Tuning a minibinder against a pyridoxamine 5'-phosphate oxidase domain protein

The target is a pyridoxamine 5'-phosphate oxidase N-terminal domain-containing protein from Agarivorans, possibly just one domain of it: MIDKKARLASRLGPEIAEFVASKQSILIASLGEDEFPHSSYSPFICYQGAFYILISDISKHADYLRAHNKAAVMLIDDEADTKQIYARKRLSYDVVAKQVDDEPREKVIDLLEQRHGEIVGNLRQLADFSLFALEPIKGRYVKGFGQAFDIKGLDDVDFVHLKEGHKKRA

The starting design is a minibinder of 83 residues: GSSYSSLSEKEKESIARHLAPGDDASLGKALMEIRKYYKKARENGEDVEKKKEELLEYLRKALRKYLPEKEVERIIKKLRKVL

Computed backbone of the complex, before any changes:
């Protein structure tokens, strides 16, 4: 007999995968200068349970991710597509960033180029562009008013605390 | 002046404008333009290291139009390291 967690996981896993596939760029919060967080974004792809971004070694967010590899990311729907602005459909994760110099670099950049086109083909030829994996630790998926879920993983979603309904401030 | 082995004023200004915003795509375009310049210098048998330092000094001055001095120095340091 399938328990409640198994039934929920079988429904939300594909939904999260579809949501991720519908987005081309990911919002990034990293530790910046002078104790300020740094917000940025990048085109991305998902591969084997992690997000991947190809970014310039000259950029600030590359510096910040190298200096402190813990970050947060968010995928979020456009406001124009949101009926209840306090419950925008979104997916966020705490992540650990790792620079990828070997496997699976070549495969991942092929996928980035397939997804985002010729510009990736140009950037991948530059020795001063680096590939980073953003590996999910734990996350939160909000799919609508009153529907928020604490989760782990990206491809094989694991629910840590299954809650439905409004969240109250502590 | 203008020669086949040097960047025009328009080309050098284009590089500076693409370095200034700091986004990955603009930085990529600037670096591709710099690589093209070094390739031309190399094909002409020129001293590429000398050309690198000349370009970096030009960029230091040009970037001051867009960025505070601390950020200009950061970018120049990064360029020296990656180029």
């Amino acid at each position: 007999m399938i328990d409640k967690k198994a039934r929920l996981a079988s429904r939300l896993g594909p939904e999260i995968a579809e949501f991720v596939a519908s987005k081309q760029s990911i919002l990034i919060a990293s530790l910046g200068e002078d104790e300020f967080p740094h917000s940025s974004y990048s085109p991305f792809i998902c591969y084997q349970g992690a997000f991947y971004i190809l970014i310039s070694d000259i950029s600030k967010h590359a510096d910040y991710l190298r200096a402190h590899n813990k970050a947060a990311v968010m995928l979020i729907d456009d406001e124009a597509d949101t009926k209840q602005i306090y419950a925008r459909k979104r997916l966020s994760y705490d992540v650990v960033a790792k620079q990828v110099d070997d496997e699976p670099r070549e495969k991942v950049i092929d996928l980035l180029e397939q997804r985002h086109g010729e510009i990736v083909g140009n950037l991948r030829q530059l020795a001063d562009f680096s590939l980073f994996a953003l590996e999910p630790i734990k996350g939160r998926y909000v799919k609508g008013f009153g529907q928020a879920f604490d989760i782990k993983g990206l491809d094989d979603v694991d629910f840590v605390h299954l809650k439905e309904g409004h969240k109250k401030r502590a | 002046g203008s020669s086949y082995s040097s960047l025009s004023e328009k080309e050098k200004e284009s590089i500076a404008r693409h370095l200034a915003p700091g986004d990955d795509a603009s930085l990529g375009k600037a670096l591709m333009e710099i690589r093209k310049y070094y390739k031309k210098a190399r094909e002409n048998g020129e001293d590429v290291e000398k050309k690198k330092e000349e370009l970096l000094e030009y960029l230091r001055k040009a970037l001051r139009k867009y960025l505070p001095e601390k950020e200009v120095e950061r970018i120049i340091k990064k360029l020296r390291k990656v180029l």

The site joins two stretches of the target. One includes Ile55 and Ser56 on a strand, Ile58 and Ser59 in a loop, and Lys60, His61 and Asp63 on a helix. The other runs from helical Ile119 and Leu123 through loop residues Leu126 and Asp128 to Phe129. The binder faces them with helix 2 (Asp24, Leu27, Leu31, Met32) and helix 4 (Glu71, Arg74, Lys78, Leu79, Val82). All structures and binding outcomes here are computed estimates, with no measurement behind them.

Problem: The starting design is the first running best. What does S2I+E71D+K78R do to it?

Solution: Predicted affinity is about the same, and the mutations are not kept. On helix 4, Asp71 preserves the salt bridge to target Lys60, though it sits near the like-charged target Glu33. Arg78, like the lysine, lies against target Ile58 and pairs with Asp63. Loop position 2 has no steady contact either way. Conserving both charges probably explains the tie.

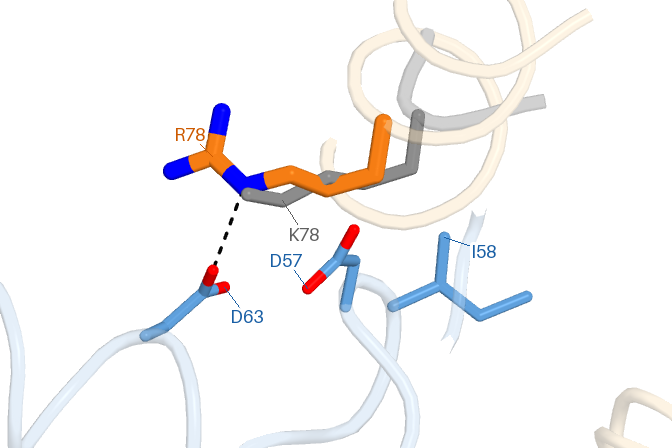
K78R beside target Asp57, Ile58 and Asp63, with the old side chain gray, the new one orange and target residues blue. Each close-up shows one of several predicted models, with close polar atoms joined by dashes; the description keeps to bonds found in a majority of the models.

Problem: How does A25V+K78Y fare?

Solution: It is predicted to weaken binding greatly and is dropped. Binder Ala25 only grazes target Ile119, while Lys78 makes a salt bridge to target Asp63 that tyrosine cannot form. The candidate has no reliable modelled placement, so its contacts cannot show which mutation matters.

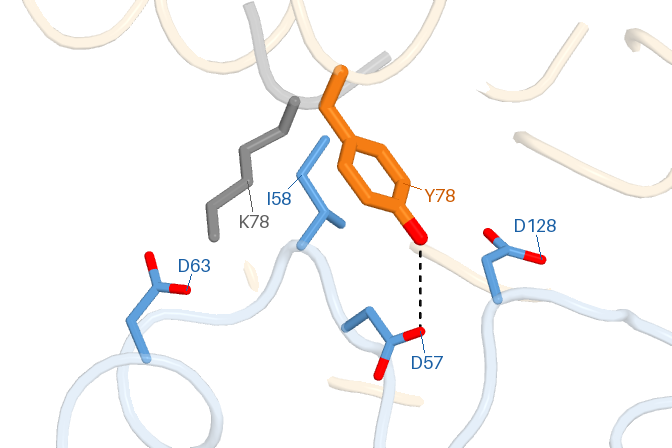
K78Y with target Asp57, Ile58, Asp63 and Asp128.

Problem: What follows from D24V+V82I?

Solution: Predicted affinity is far lower, so the start stays. Binder Asp24 rests against target Ile55 and Phe129 and hydrogen-bonds to His61 and the Ser56 backbone, while binder Val82 touches target Asp128. The mutant complex is too uncertain to inspect. A valine side chain cannot make those hydrogen bonds, a plausible cost, although V82I may contribute.

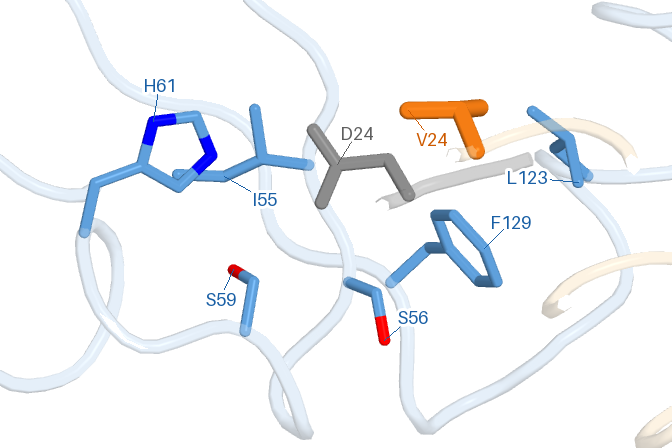
D24V among target Ile55, Ser56, His61 and Phe129.

Problem: What is the effect of L27F+R74Q+K78N?

Solution: The trio is predicted to destabilize the complex severely and is discarded. In the running best, Leu27 covers target Ser56, Ile58 and Ser59, and Arg74 and Lys78 both pair with target Asp63. No dependable arrangement emerges for the candidate, but removing both positive charges from that aspartate may be costly.

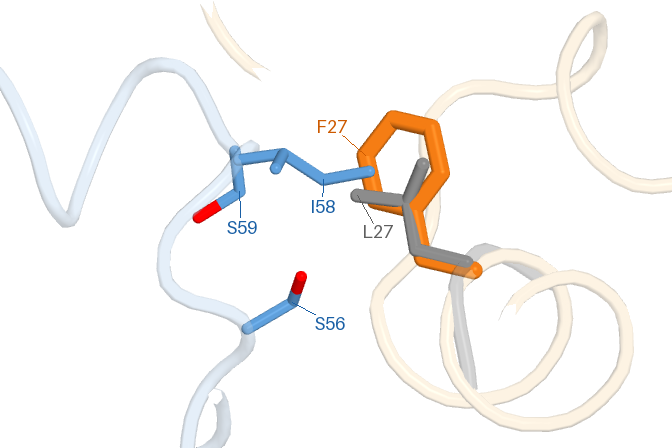
L27F next to target Ser56, Ile58 and Ser59.

Problem: And L27F+R35Y+A41V, all on helix 2?

Solution: This set is predicted to strengthen binding and becomes the running best. Phe27 meets the same target residues as leucine, and position 41 makes no lasting contact. Where Arg35 merely brushes target Leu126, Tyr35 lies against Leu126 and Asp128 and hydrogen-bonds to the latter. Binder Asp24 also gains a hydrogen bond to target Ser59. A ring bearing a hydroxyl seems suited to the mixed greasy and acidic loop, though no mutation is isolated here.

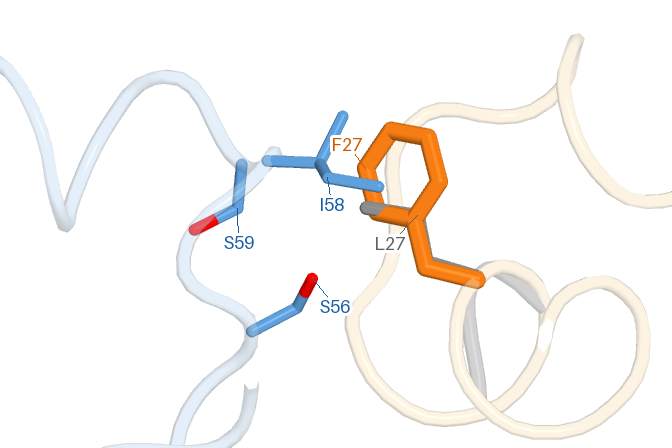
L27F facing target Ser56, Ile58 and Ser59.

Problem: What does L31M do alone?

Solution: Predicted affinity is higher, and Met31 is carried forward. Both side chains reach from helix 2 to target Ile58 and Asp128, and binder Leu79 loses its contact with that isoleucine. The contacts do not explain the gain; perhaps unbranched, flexible methionine fits the space more easily.

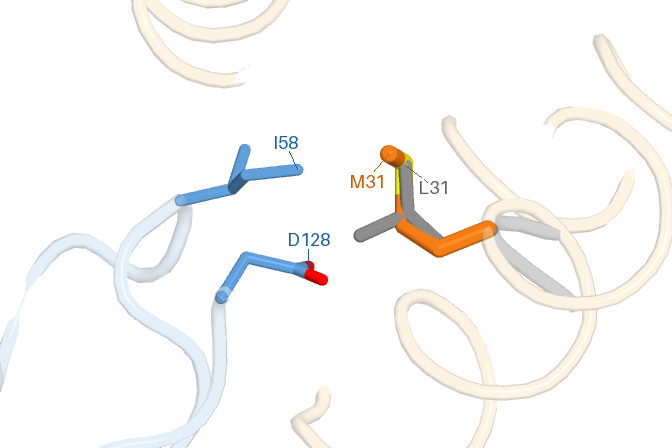
L31M with target Ile58 and Asp128.

Problem: How does F27I+M32N+R74W compare with the running best?

Solution: It is predicted to be harmful and is set aside. Ile27 keeps the same partners, but polar Asn32 scarcely reaches target Leu126, which Met32 covers. Trp74 spreads over target Ile58, Ser59 and Lys60 and hydrogen-bonds to Asp63, giving up arginine's salt bridge and its bond to the Ile58 backbone. The new packing may not repay these losses.

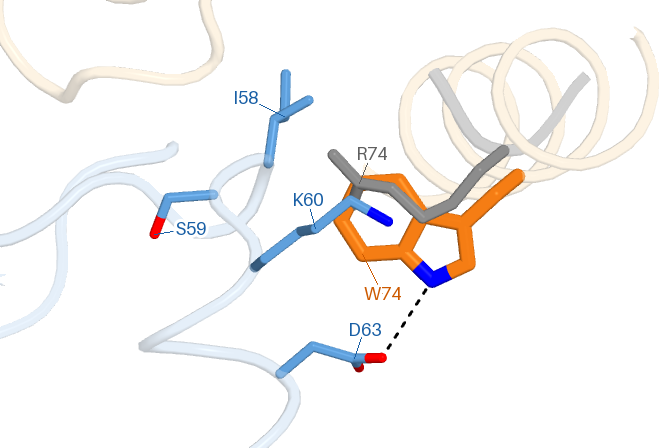
R74W beside target Ile58, Ser59, Lys60 and Asp63.

Problem: What happens with F27H?

Solution: Predicted affinity is much lower, so Phe27 stays for this round. Histidine leaves target Ser59 for Asp128 and Phe129 and hydrogen-bonds to Asp128. Meanwhile binder Tyr35 loses its bond to that aspartate, Asp24 its bond to target Ser59, and Met31 its contact with target Ile58. A polar ring here appears to compete with and unsettle its neighbours.

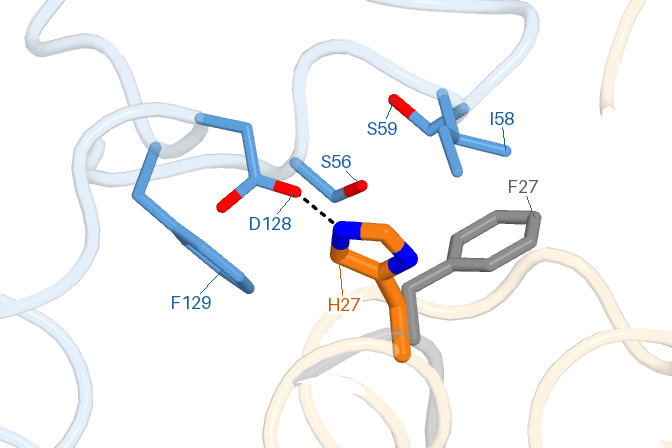
F27H among target Ser56, Ile58, Ser59, Asp128 and Phe129.

Problem: What about P21A+F27L?

Solution: The pair is predicted to stabilize the complex, giving a new running best. Position 21, on helix 1, has no steady target contact before or after. The restored Leu27 touches target Ser56, Ile58 and Ser59, as phenylalanine does. Binder Asp24 loses its packing against target Ser56 and its bond to Ser59, and binder Glu71 parts from target Lys60. These contacts do not account for the gain, which could come from either mutation.

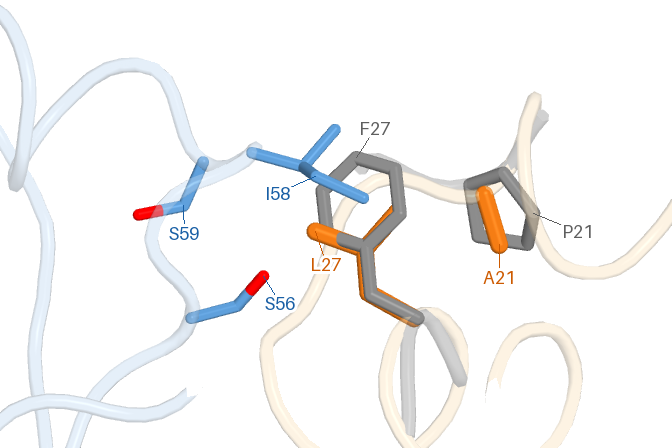
F27L and P21A, with target Ser56, Ile58 and Ser59.

Problem: Where does D24V+K78S lead?

Solution: It is predicted to be very harmful and is not kept. The candidate cannot be placed with confidence. Valine again removes the group that bonds to target Ser56 and His61, while serine lacks lysine's reach toward target Ile58 and its charge for Asp63. Either loss could matter.

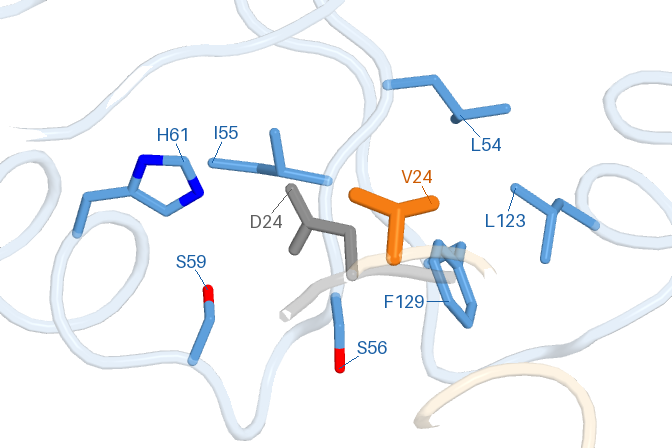
D24V surrounded by target Leu54, Ile55, Ser56, His61 and Phe129.

Problem: What does G28L+Y35E+R74L bring?

Solution: Predicted affinity is far lower, and the running best stands. Gly28 on helix 2 hardly meets the target, whereas Leu28 presses on target Ile119, Leu123 and Phe129. Yet binder Asp24 loses target Phe129 and Met32 loses target Leu126, suggesting that leucine acts as a wedge. Glu35 still touches target Leu126 but drops the bond to Asp128. Leu74 has no steady contact, although binder Lys78 takes over the bond to the target Ile58 backbone.

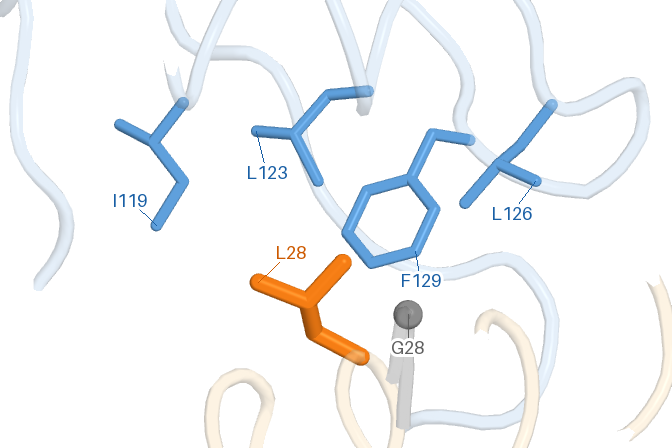
G28L with target Ile119, Leu123, Leu126 and Phe129.

Problem: How does the complex respond to M31F?

Solution: This mutation is predicted to destabilize it strongly, so Met31 remains. Phenylalanine still contacts target Ile58 and Asp128, and binder Glu71 comes near the like-charged target Glu33. So little change hardly explains the loss, but a rigid ring may fit poorly where the slimmer leucine and methionine are accommodated.

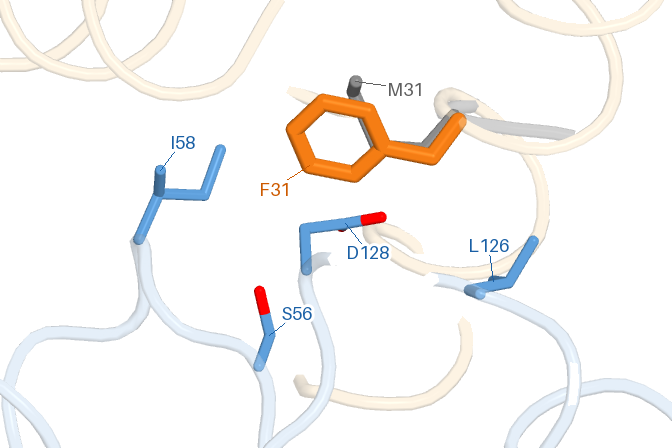
M31F near target Ser56, Ile58, Leu126 and Asp128.

Problem: What is expected of Y38F?

Solution: It is predicted to be harmless, with no clear gain, and is not adopted. Neither ring at this helix 2 position steadily touches the target, so the hydroxyl presumably adds little to the interface.

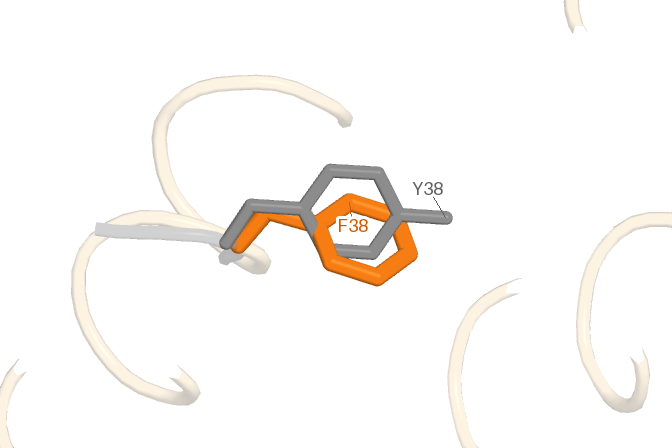
Y38F, with no target residue close enough to draw.

Problem: How does L27F+K78Y turn out?

Solution: The pair is predicted to weaken binding sharply and is dropped. Phe27 trades target Ser59 for Asp128 and Phe129. Tyr78 abandons the salt bridge to target Asp63, lying along Asp57, Ile58 and Asp128 and hydrogen-bonding to the last. Binder Asp24 and Glu71 gain contacts, but Met31 loses target Ile58 and Val82 loses target Asp128. Since an earlier running best carries Phe27, suspicion falls on Tyr78 or on crowding by the two rings together.

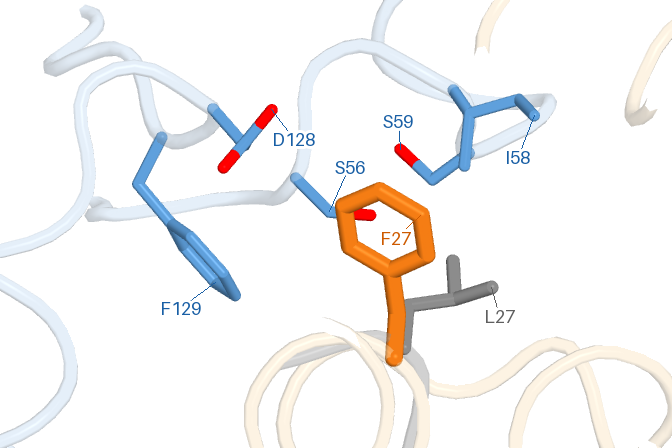
L27F amid target Ser56, Ile58, Ser59, Asp128 and Phe129.

Problem: What comes of G28L+Y35N?

Solution: Predicted affinity is much lower, and neither mutation is kept. Leu28 again reaches target Ile119, Leu123 and Phe129, and binder Asp24 and Met32 again lose target Phe129 and Leu126, respectively. Short Asn35 only skims target Leu126 and makes no bond to Asp128. Both a wedge at 28 and the missing tyrosine are plausible causes.

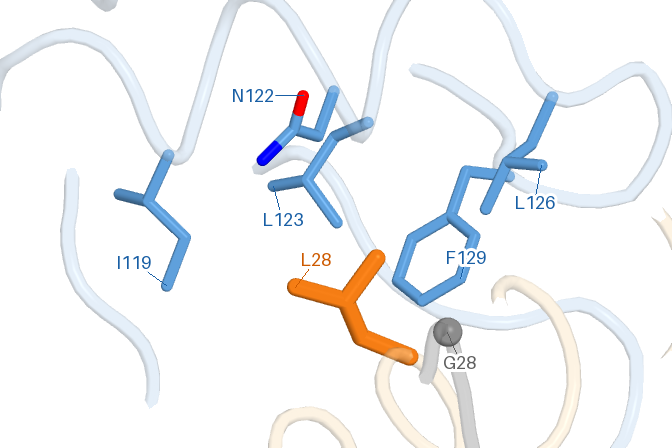
G28L beside target Ile119, Asn122, Leu123, Leu126 and Phe129.

Problem: What does K29M+E33V+Y58F do?

Solution: Predicted affinity is essentially unchanged, and the running best is retained. Binder positions 29 and 33 on helix 2 and 58 on helix 3 make no steady target contact in either form, which probably explains the tolerance. Elsewhere, binder Ile75 meets target Ile58 and binder Glu71 approaches target Glu33, with no evident net effect.

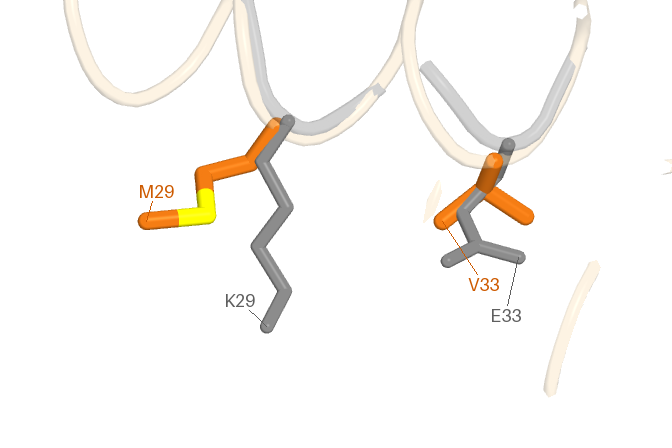
K29M and E33V, with no target residue near enough to show.

The best design overall is the candidate made by P21A+F27L. It differs from the start by P21A+L31M+R35Y+A41V, its predicted affinity is far higher, and its interface is modelled with confidence: GSSYSSLSEKEKESIARHLAAGDDASLGKAMMEIYKYYKKVRENGEDVEKKKEELLEYLRKALRKYLPEKEVERIIKKLRKVL

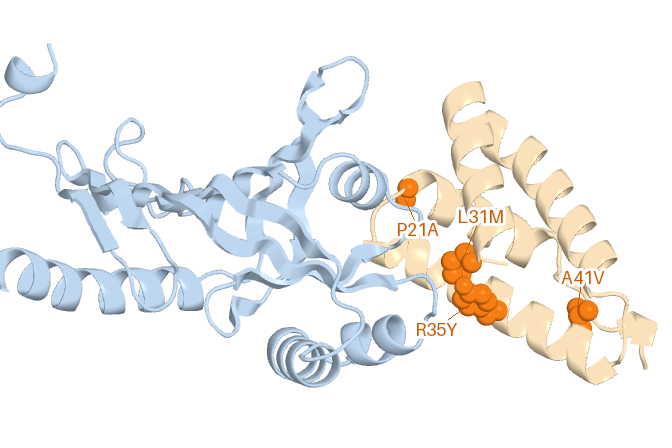
The whole final complex, with the target pale blue, the binder pale orange and side chains that differ from the start as orange spheres.

On binder helix 2, the predictions favor aspartate at 24, bonding to target His61 and the Ser56 backbone, and a nonpolar residue such as leucine at 27 over the target's Ile58 loop. They prefer methionine at 31 to leucine or phenylalanine, the clearest lesson from single mutations. The best design also keeps tiny Gly28, lays Met32 against target Leu126, and uses Tyr35 to cover target Leu126 and bond to Asp128.

On helix 4, the predictions favor long, positive side chains at 74 and 78, which engage target Ile58 and pair with Asp63. Binder Val82 against target Asp128 and a salt bridge from binder Lys70 to target Glu33 complete the interface.

The predictions argue directly against histidine at 27 and phenylalanine at 31. With less certainty, because the mutations come in groups, they disfavor valine at 24, leucine at 28, small polar or acidic replacements for Tyr35, and loss of charge at 74 or 78. Added contacts are a poor guide on this target when the same candidate gives up the packing and polar bonds already in place.